User: What is the target, and where does the binder sit?

Reply: It is a DUF3791 domain-containing protein from Prevotellaceae, possibly just one domain of it. The site is mostly helical, with hydrophobic side chains flanked by charged ones. All structures and binding outcomes here are computed, not measured.

User: The target sequence is MSKQVMDRIEYLVLLVAEFAAHNRVSEAKAYRYLNQYGALALCDKHYNVMHTLSVEENIQTLREYCQRRGGNL

The starting binder, a nanobody, is QVQLQESGGGLVQAGGSLKLSCTASGLSFEYFGMGWFRQIARKKREFVASISSKDGRTNYLDSVKGRFIISRDDAKNTLYLQMNSLKPEDTAVYYCAAADVPFALVDEEDYDYWGQGTQVTVSS

A model of the two together, with the target as the first chain:
């Protein structure tokens, strides 16, 4: 597994954990929720920009993205 | 259904100015990073300018920096490109683009929605 792929995976794991903590849900629930609304794919698509931004900014972006698609977190 | 429509293109003399507009339907601008691209005849579409939705961060192609100003009016769902000191090299079809993230992005593949383009022709 390349370092670039590992770095992306590690960043995604961090965002899922922070999203879970921010919304007071389990990481498994956060993962399923974000996946359901396409937010995990969004993180992968925009990794090059997102990993340079604050976690708080990214969590707010993910929350808004999912809410616009019918999400309740 | 998201739709973007550009307007304001036309023929202008070198040294002149034009202001392009892009109106959106089916989306709320406040969540979208916006950008302008242009296609010069027989070349790849190139990045011109982008603007974030929240903090107003901008990016510009080096050759237009200082001459072009991107701006947005989220209440009107409208994106603008003020083009000053136009040169014949600026002749192109200009495209409005929207990304479903609030970031000011520079790569064509980052954008999800595209307008049909408006022609700008700068004569000598």
């Amino acid at each position: 597994m390349s370092k670039q792929v590992m770095d992306r995976i590690e960043y995604l794991v961090l965002l899922v954990a922070e999203f879970a903590a921010h919304n007071r849900v389990s990481e498994a629930k956060a993962y399923r929720y974000l996946n359901q609304y396409g937010a995990l794919a969004l993180c992968d698509k925009h990794y090059n920009v997102m990993h340079t931004l604050s976690v708080e900014e990214n969590i707010q972006t993910l929350r808004e993205y999912c809410q616009r698609r019918g999400g309740n977190l | 259904q998201v739709q973007l429509q550009e307007s304001g293109g036309g023929l202008v003399q070198a040294g002149g100015s034009l202001k392009l507009s892009c109106t959106a339907s089916g989306l709320s601008f406040e969540y979208f990073g916006m950008g302008w691209f242009r296609q010069i005849a027989r070349k790849k579409r190139e990045f011109v300018a982008s603007i974030s939705s929240k903090d107003g961060r901008t990016n510009y192609l080096d050759s237009v920096k200082g001459r072009f100003i991107i701006s947005r009016d989220d209440a009107k769902n409208t994106l603008y490109l003020q083009m000053n000191s136009l040169k014949p090299e600026d002749t192109a079809v200009y495209y409005c683009a929207a990304a479903d993230v609030p970031f000011a992005l520079v790569d064509e593949e980052d954008y999800d929605y595209w307008g049909q383009g408006t022609q700008v022709t700068v004569s000598s």

How do they meet?

Reply: Numbering runs sequentially along each chain, without an antibody scheme. The binder's CDR3 covers target L42, H46, V49, M50, L53, T61 and Y65, and forms salt bridges with K45, R68 and R69. CDR1 and CDR2 both reach target E64. Mutations are always in the binder, and each step is compared with the parent, the best design so far.

User: The first step is F32->H/D110->L. F32 in CDR1 grazes target R68, and D110 in CDR3 rests on target H46. What happens?

Reply: Computed binding goes up, and this becomes the parent. L110 lies against both target K45 and H46, while H32 still only grazes R68. Leucine may suit the lysine's hydrocarbon stem, though neither mutation is tested alone.

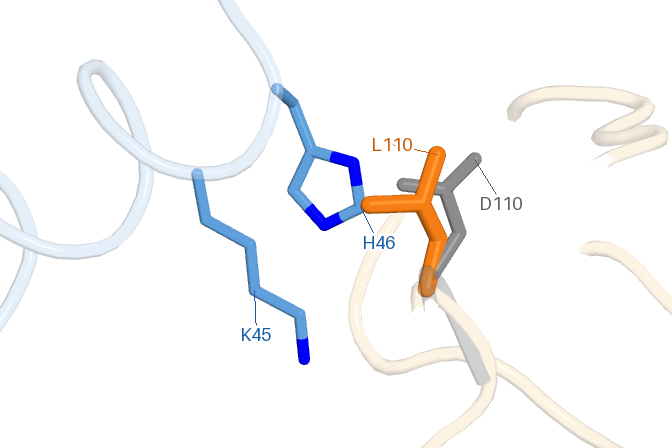
D110->L beside target K45 and H46, with the old side chain gray, the new one orange and target residues blue. Each close-up shows one of several predicted models, with close polar atoms joined by dashes; some don't hold up in repeat predictions, and the text doesn't count them.

User: What about L110->N/D112->E? L110 covers target K45 and H46, and D112 in CDR3 pairs with K45.

Reply: It is a much poorer predicted binder, so the parent stays. E112 keeps the salt bridge, but N110 touches only H46, and binder D100 loses its bridge to target R69. Reduced nonpolar packing may contribute, as may the longer acid.

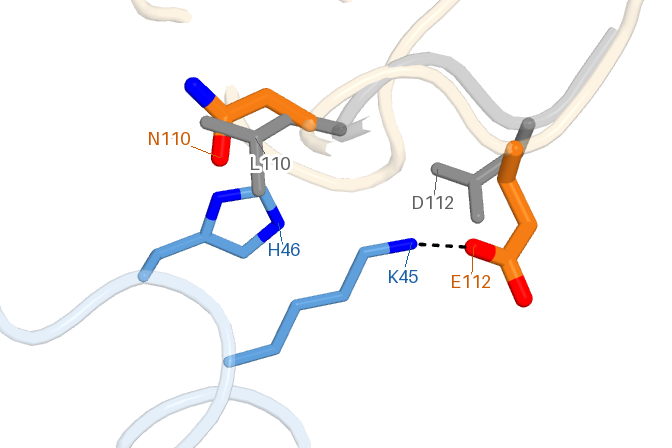
L110->N/D112->E with target K45 and H46.

User: Next is F29->L/Y31->F/K54->R/A99->T. Y31 lies on target E64 and R68, K54 in CDR2 pairs with E64, and the other two make no steady contact.

Reply: This is superior by the score, and all four carry forward. R54 bridges target E57 and E64, lies along Q60, and hydrogen-bonds to T61 and the E57 backbone. F31 keeps the tyrosine's contacts, T99 brushes H46, and L29 stays clear. Arginine's broad guanidinium group, able to serve several partners, is a plausible but unisolated cause.

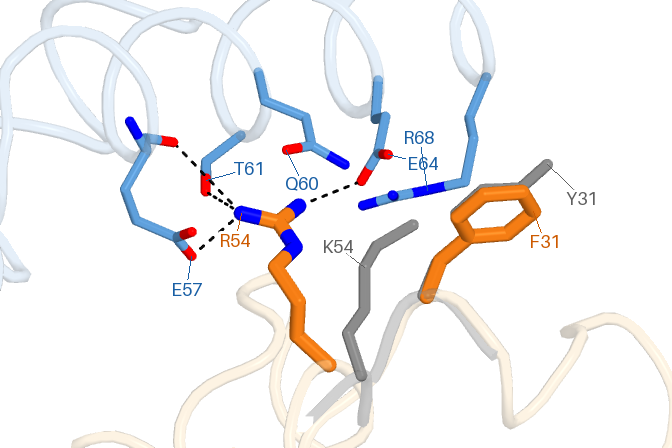
K54->R/Y31->F with target E57, Q60, T61, E64 and R68.

User: And V101->Y/P102->S in CDR3? V101 sits against target L42 and H46, and P102 against T61.

Reply: Computed binding drops sharply, and no reliable pose emerges. Tyrosine may be too large here, or the loop may need proline's rigidity.

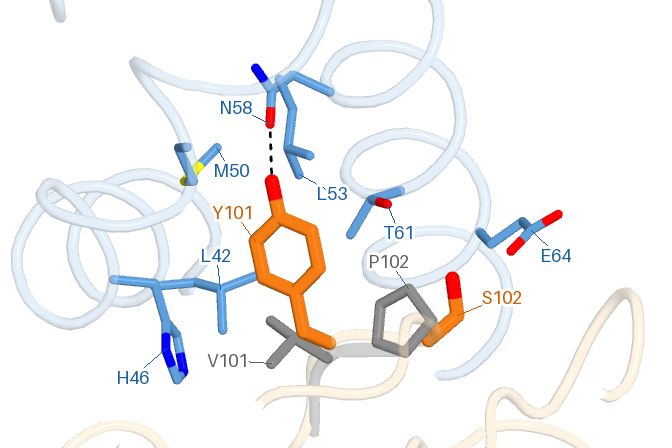
V101->Y/P102->S with target residues including L42, H46 and T61.

User: How does F31->I/D112->Y fare? F31 contacts target E64 and R68, and D112 pairs with K45.

Reply: The pair is predicted to weaken binding greatly. I31 only skims R68, and Y112 offers K45 a hydrogen bond in place of a salt bridge. Losing either the ring's packing or the charge could be responsible.

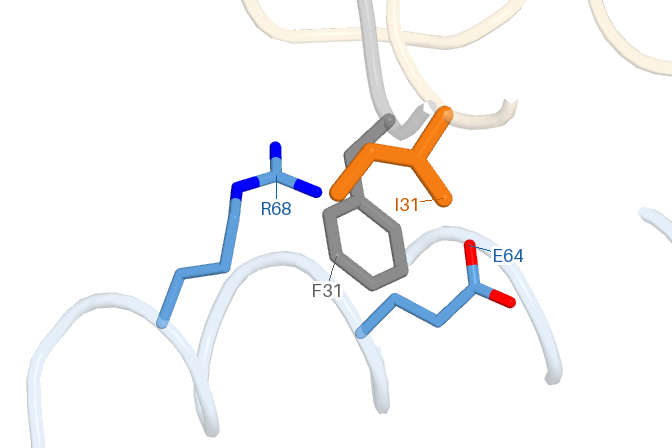
F31->I with target E64 and R68.

User: Then comes F103->Y/V106->T, both in CDR3. F103 lies on target V49, M50 and L53, while V106 has no lasting contact.

Reply: That is a better predicted binder and the new parent. Y103 keeps V49 and L53, gives up M50, and hydrogen-bonds to target E57 and T61. Binder D100 regains a salt bridge to R68, which binder F31 leaves. Since T106 stays off the target, the likelier cause is tyrosine's hydroxyl reaching the polar rim of a hydrophobic patch.

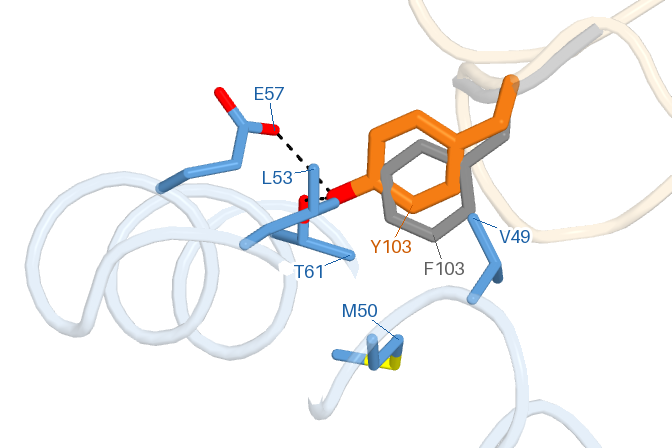
F103->Y with target V49, M50, L53, E57 and T61.

User: What of F31->W/R54->L? F31 rests on target E64, and R54 engages E57, Q60, T61 and E64.

Reply: By the score it is far inferior, and the parent stands. W31 reaches E64 and R68, but L54 hardly meets E57, and binder Y103 loses E57 too. Removing a positive charge from between two glutamates probably outweighs any added ring contact.

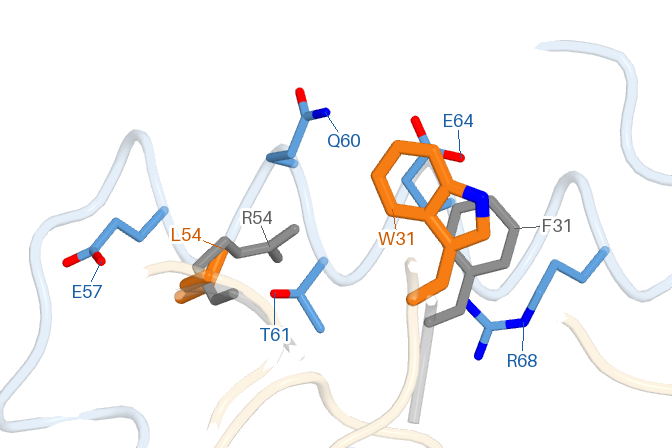
R54->L/F31->W with target E57, Q60, T61, E64 and R68.

User: Consider L29->F/T99->A/D100->N/L110->Q. L29 is clear of the target, T99 brushes H46, and L110 covers K45 and H46. D100 lies on target Y65 and holds R68 by a salt bridge and a backbone hydrogen bond.

Reply: Computed binding goes far down. N100 keeps only Y65, Q110 keeps only H46, and F29 and A99 make no steady contact. Neutralizing the aspartate is a likely cost, since an amide cannot balance arginine's charge.

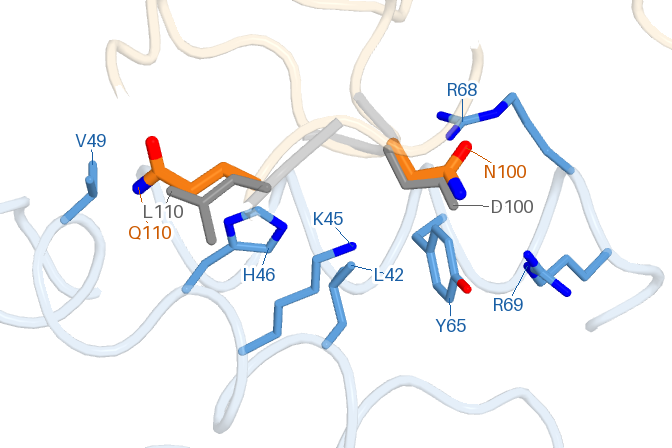
D100->N/L110->Q with target residues including K45, H46, Y65 and R68.

User: And S28->D/H32->Y/T99->A/L110->Q? S28 in CDR1 makes no steady contact, H32 grazes target R68, T99 brushes H46, and L110 covers K45 and H46.

Reply: It is a poorer predicted binder. Y32 packs against R68 and hydrogen-bonds to it, but Q110 again lets go of K45, and D28 and A99 hold nothing. This milder loss shares two mutations with the previous step, which adds to the suspicion on D100->N.

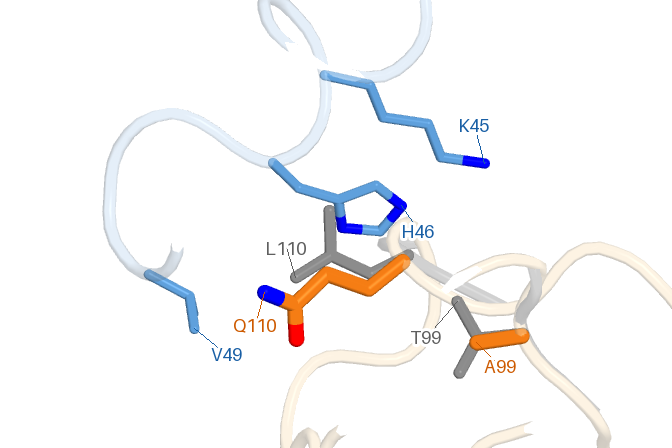
L110->Q/T99->A with target K45, H46 and V49.

User: What does S28->A/L29->F/S52->N/T99->A do? Of these, only T99 touches the target, lightly at H46.

Reply: It is predicted to weaken binding. A28 just reaches target R68, and the other three make no steady contact. Binder Y103 loses E57, while binder F31 and H32 gain R68. Loop shape may matter, but the contacts give no clear explanation.

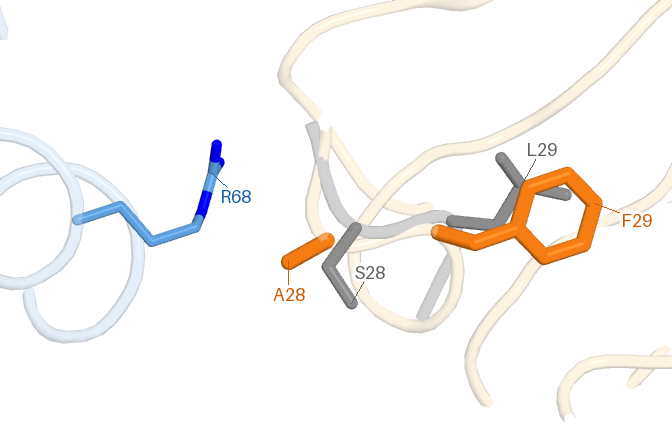
S28->A/L29->F with target R68.

User: Take D100->H/P102->T/Y103->F/L105->E. D100 holds target Y65 and R68, P102 rests on T61, Y103 spans V49, L53, E57 and T61, and L105 skims H46 and V49.

Reply: The result is far inferior by the score. T102 hydrogen-bonds to T61 and E105 to H46, but H100 lacks the salt bridge and F103 the hydroxyl's bonds. Binder R54 also loses its E57 bridge and T61 bond. The new bonds apparently cannot replace that network.

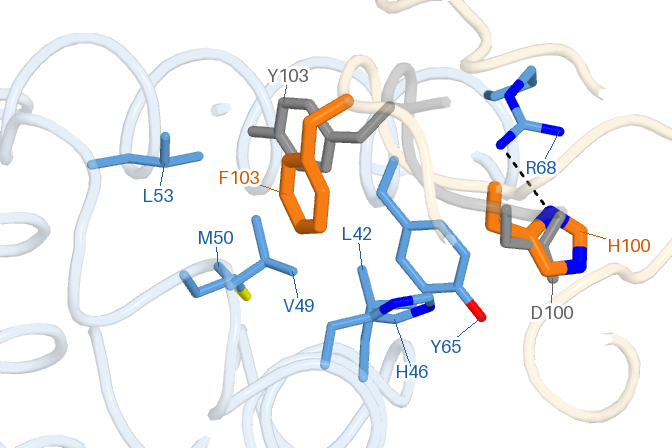
Y103->F/D100->H with target residues including V49, M50, L53, Y65 and R68.

User: How about P102->F/D112->H, where P102 meets target T61 and D112 pairs with K45?

Reply: Computed binding falls steeply, with no dependable pose. A bulky ring may not fit against T61, and histidine cannot supply the negative charge.

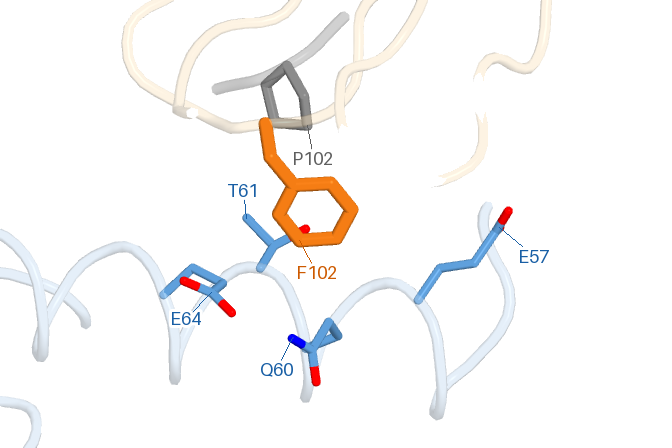
P102->F with target E57, Q60, T61 and E64.

User: And P102->A/Y103->Q? P102 rests on target T61, and Y103 lies on V49 and L53 while bonding to E57 and T61.

Reply: This is a far poorer predicted binder. Q103 keeps V49, L53 and a hydrogen bond to E57, but neither new residue holds T61. Both rings may help fix the loop against the target.

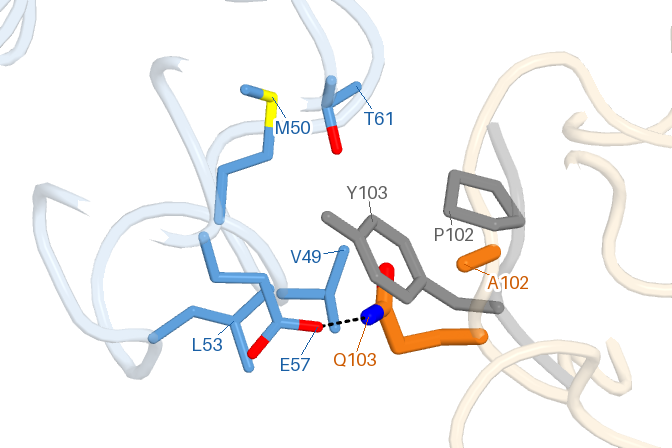
Y103->Q/P102->A with target V49, M50, L53, E57 and T61.

User: Next is P102->H/D112->G, again at the contacts with target T61 and K45.

Reply: A large weakening of binding is predicted, and the pose is uncertain. Proline's constraint and aspartate's charge vanish together, so their shares cannot be separated.

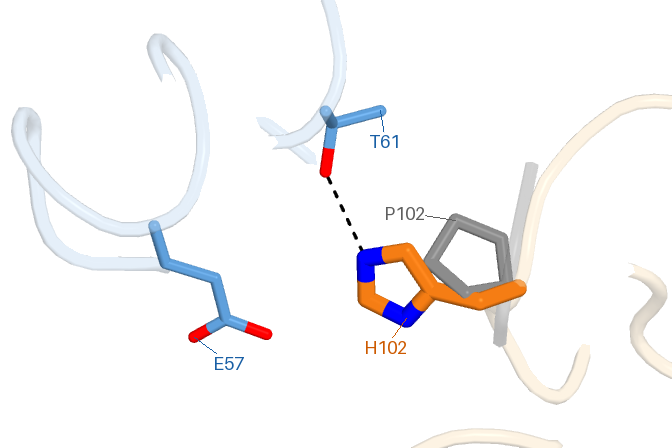
P102->H with target E57 and T61.

User: What about Y103->V/D112->N? Y103 links target V49 and L53 to E57 and T61, and D112 pairs with K45.

Reply: Computed binding is much lower, and the binder cannot be placed with confidence. Valine is probably too short to span the patch, while asparagine keeps aspartate's shape without its charge.

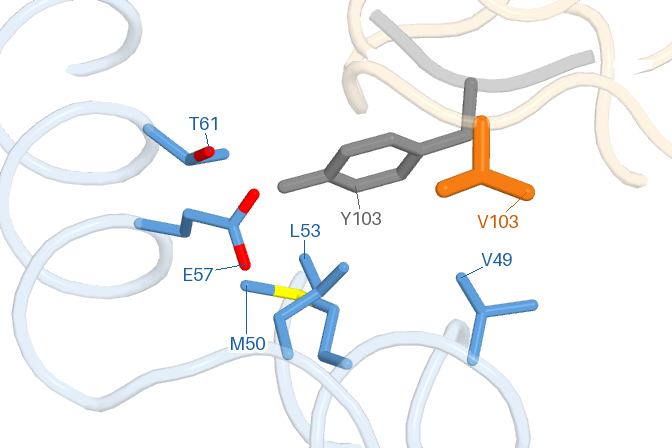
Y103->V with target V49, M50, L53, E57 and T61.

User: Then R54->Q/V101->N/E109->V/L110->E? R54 bridges target E57 and E64, V101 meets L42 and H46, E109 grazes K45, and L110 covers K45 and H46.

Reply: It is heavily inferior by the score and yields no trustworthy pose. Losing the arginine's charge and making two nonpolar contacts polar could each contribute.

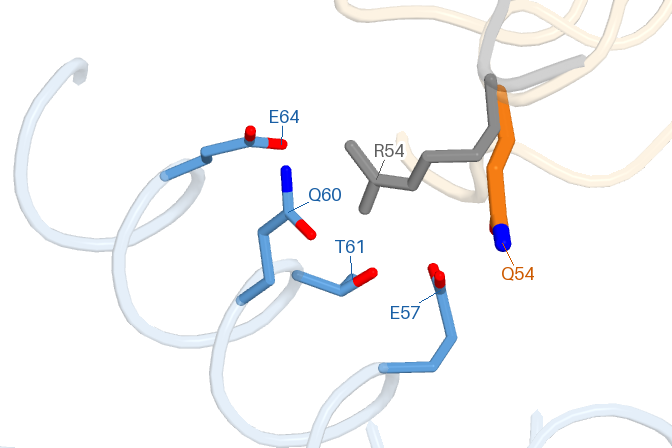
R54->Q, with the variant overlaid on the parent's pose, beside target E57, Q60, T61 and E64.

User: How does Y103->I/L110->F do? Y103 lies on target V49 and L53 and bonds to E57 and T61, while L110 covers K45 and H46.

Reply: Computed binding goes down a long way. The pose shifts, with I103 keeping only V49 and L53 and F110 scarcely reaching H46. Binder R54 loses its bonds to T61 and E64. Hydrophobicity alone seems insufficient for at least one of these positions.

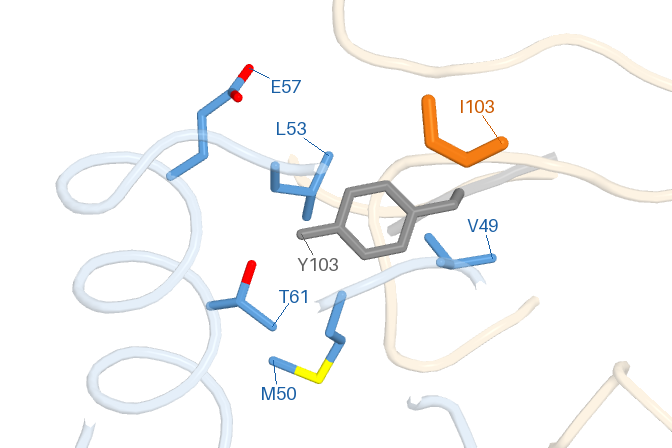
Y103->I with target V49, M50, L53, E57 and T61.

User: And T99->S/V101->H? T99 brushes target H46, and V101 sits against L42 and H46.

Reply: The variant is a much poorer predicted binder. S99 still brushes H46, but H101 trades L42 for M50. Binder D100 loses its R68 salt bridge, and Y103 its T61 bond. A larger, polar ring probably unsettles its neighbors in the loop.

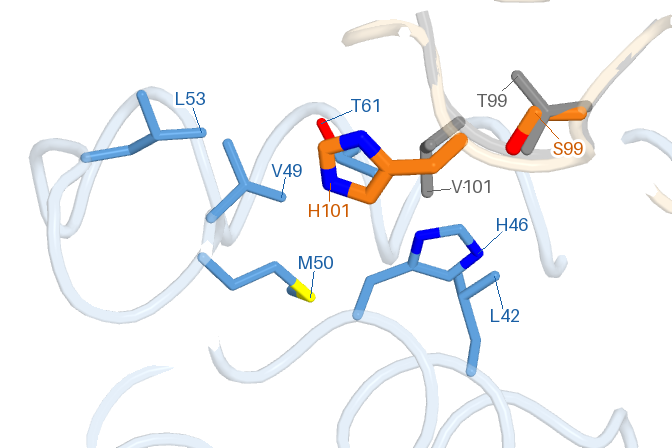
V101->H/T99->S with target residues including L42, H46, M50 and T61.

User: What about F31->V/Y103->S/L105->H/L110->V? F31 rests on target E64, Y103 spans V49, L53, E57 and T61, L105 skims H46 and V49, and L110 covers K45 and H46.

Reply: These are predicted to weaken binding severely. V31 only grazes R68, and S103 retains just the E57 hydrogen bond. H105 meets V49, and V110 trades K45 for V49. Shrinking three side chains likely costs too much packing.

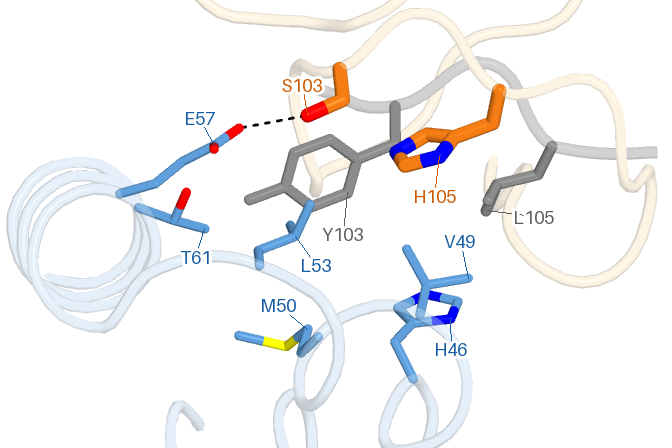
Y103->S/L105->H with target H46, V49, M50, L53, E57 and T61.

User: Which design is best overall?

Reply: The parent from the sixth step, carrying F29->L/Y31->F/F32->H/K54->R/A99->T/F103->Y/V106->T/D110->L. It is a far better predicted binder than the start, with a confidently modelled interface.

Its sequence is QVQLQESGGGLVQAGGSLKLSCTASGLSLEFHGMGWFRQIARKKREFVASISSRDGRTNYLDSVKGRFIISRDDAKNTLYLQMNSLKPEDTAVYYCAATDVPYALTDEELYDYWGQGTQVTVSS

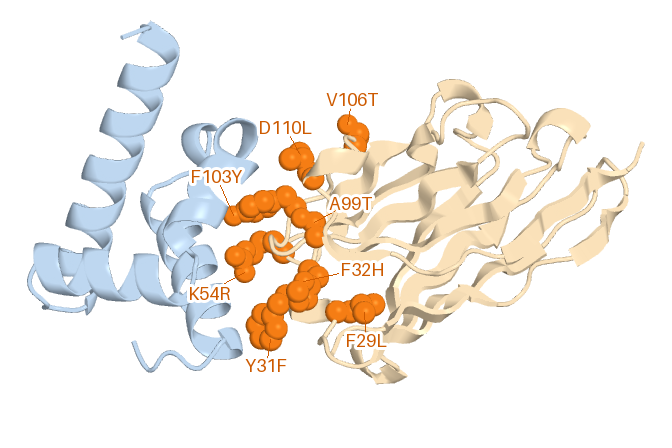
The whole final complex, with the target pale blue, the binder pale orange and side chains that differ from the start as orange spheres.

User: So what does this target want from a binder?

Reply: The predictions favor a snug CDR3 center, with compact, nonpolar V101 against target L42 and H46, and rigid P102 against T61. Beside them, Y103 supplies a ring for target V49 and L53 and a hydroxyl for E57 and T61. Binder L110 covers target K45 and H46, and aromatic F31 rests on E64.

Around that center they favor matched charges: binder R54 between target E57 and E64, D100 at target R68, and D112 at target K45. They disfavor removing those charges, replacing the proline, putting larger or polar residues at 101, shrinking 103, or making 110 polar. Because every step combines mutations, each single preference remains an inference.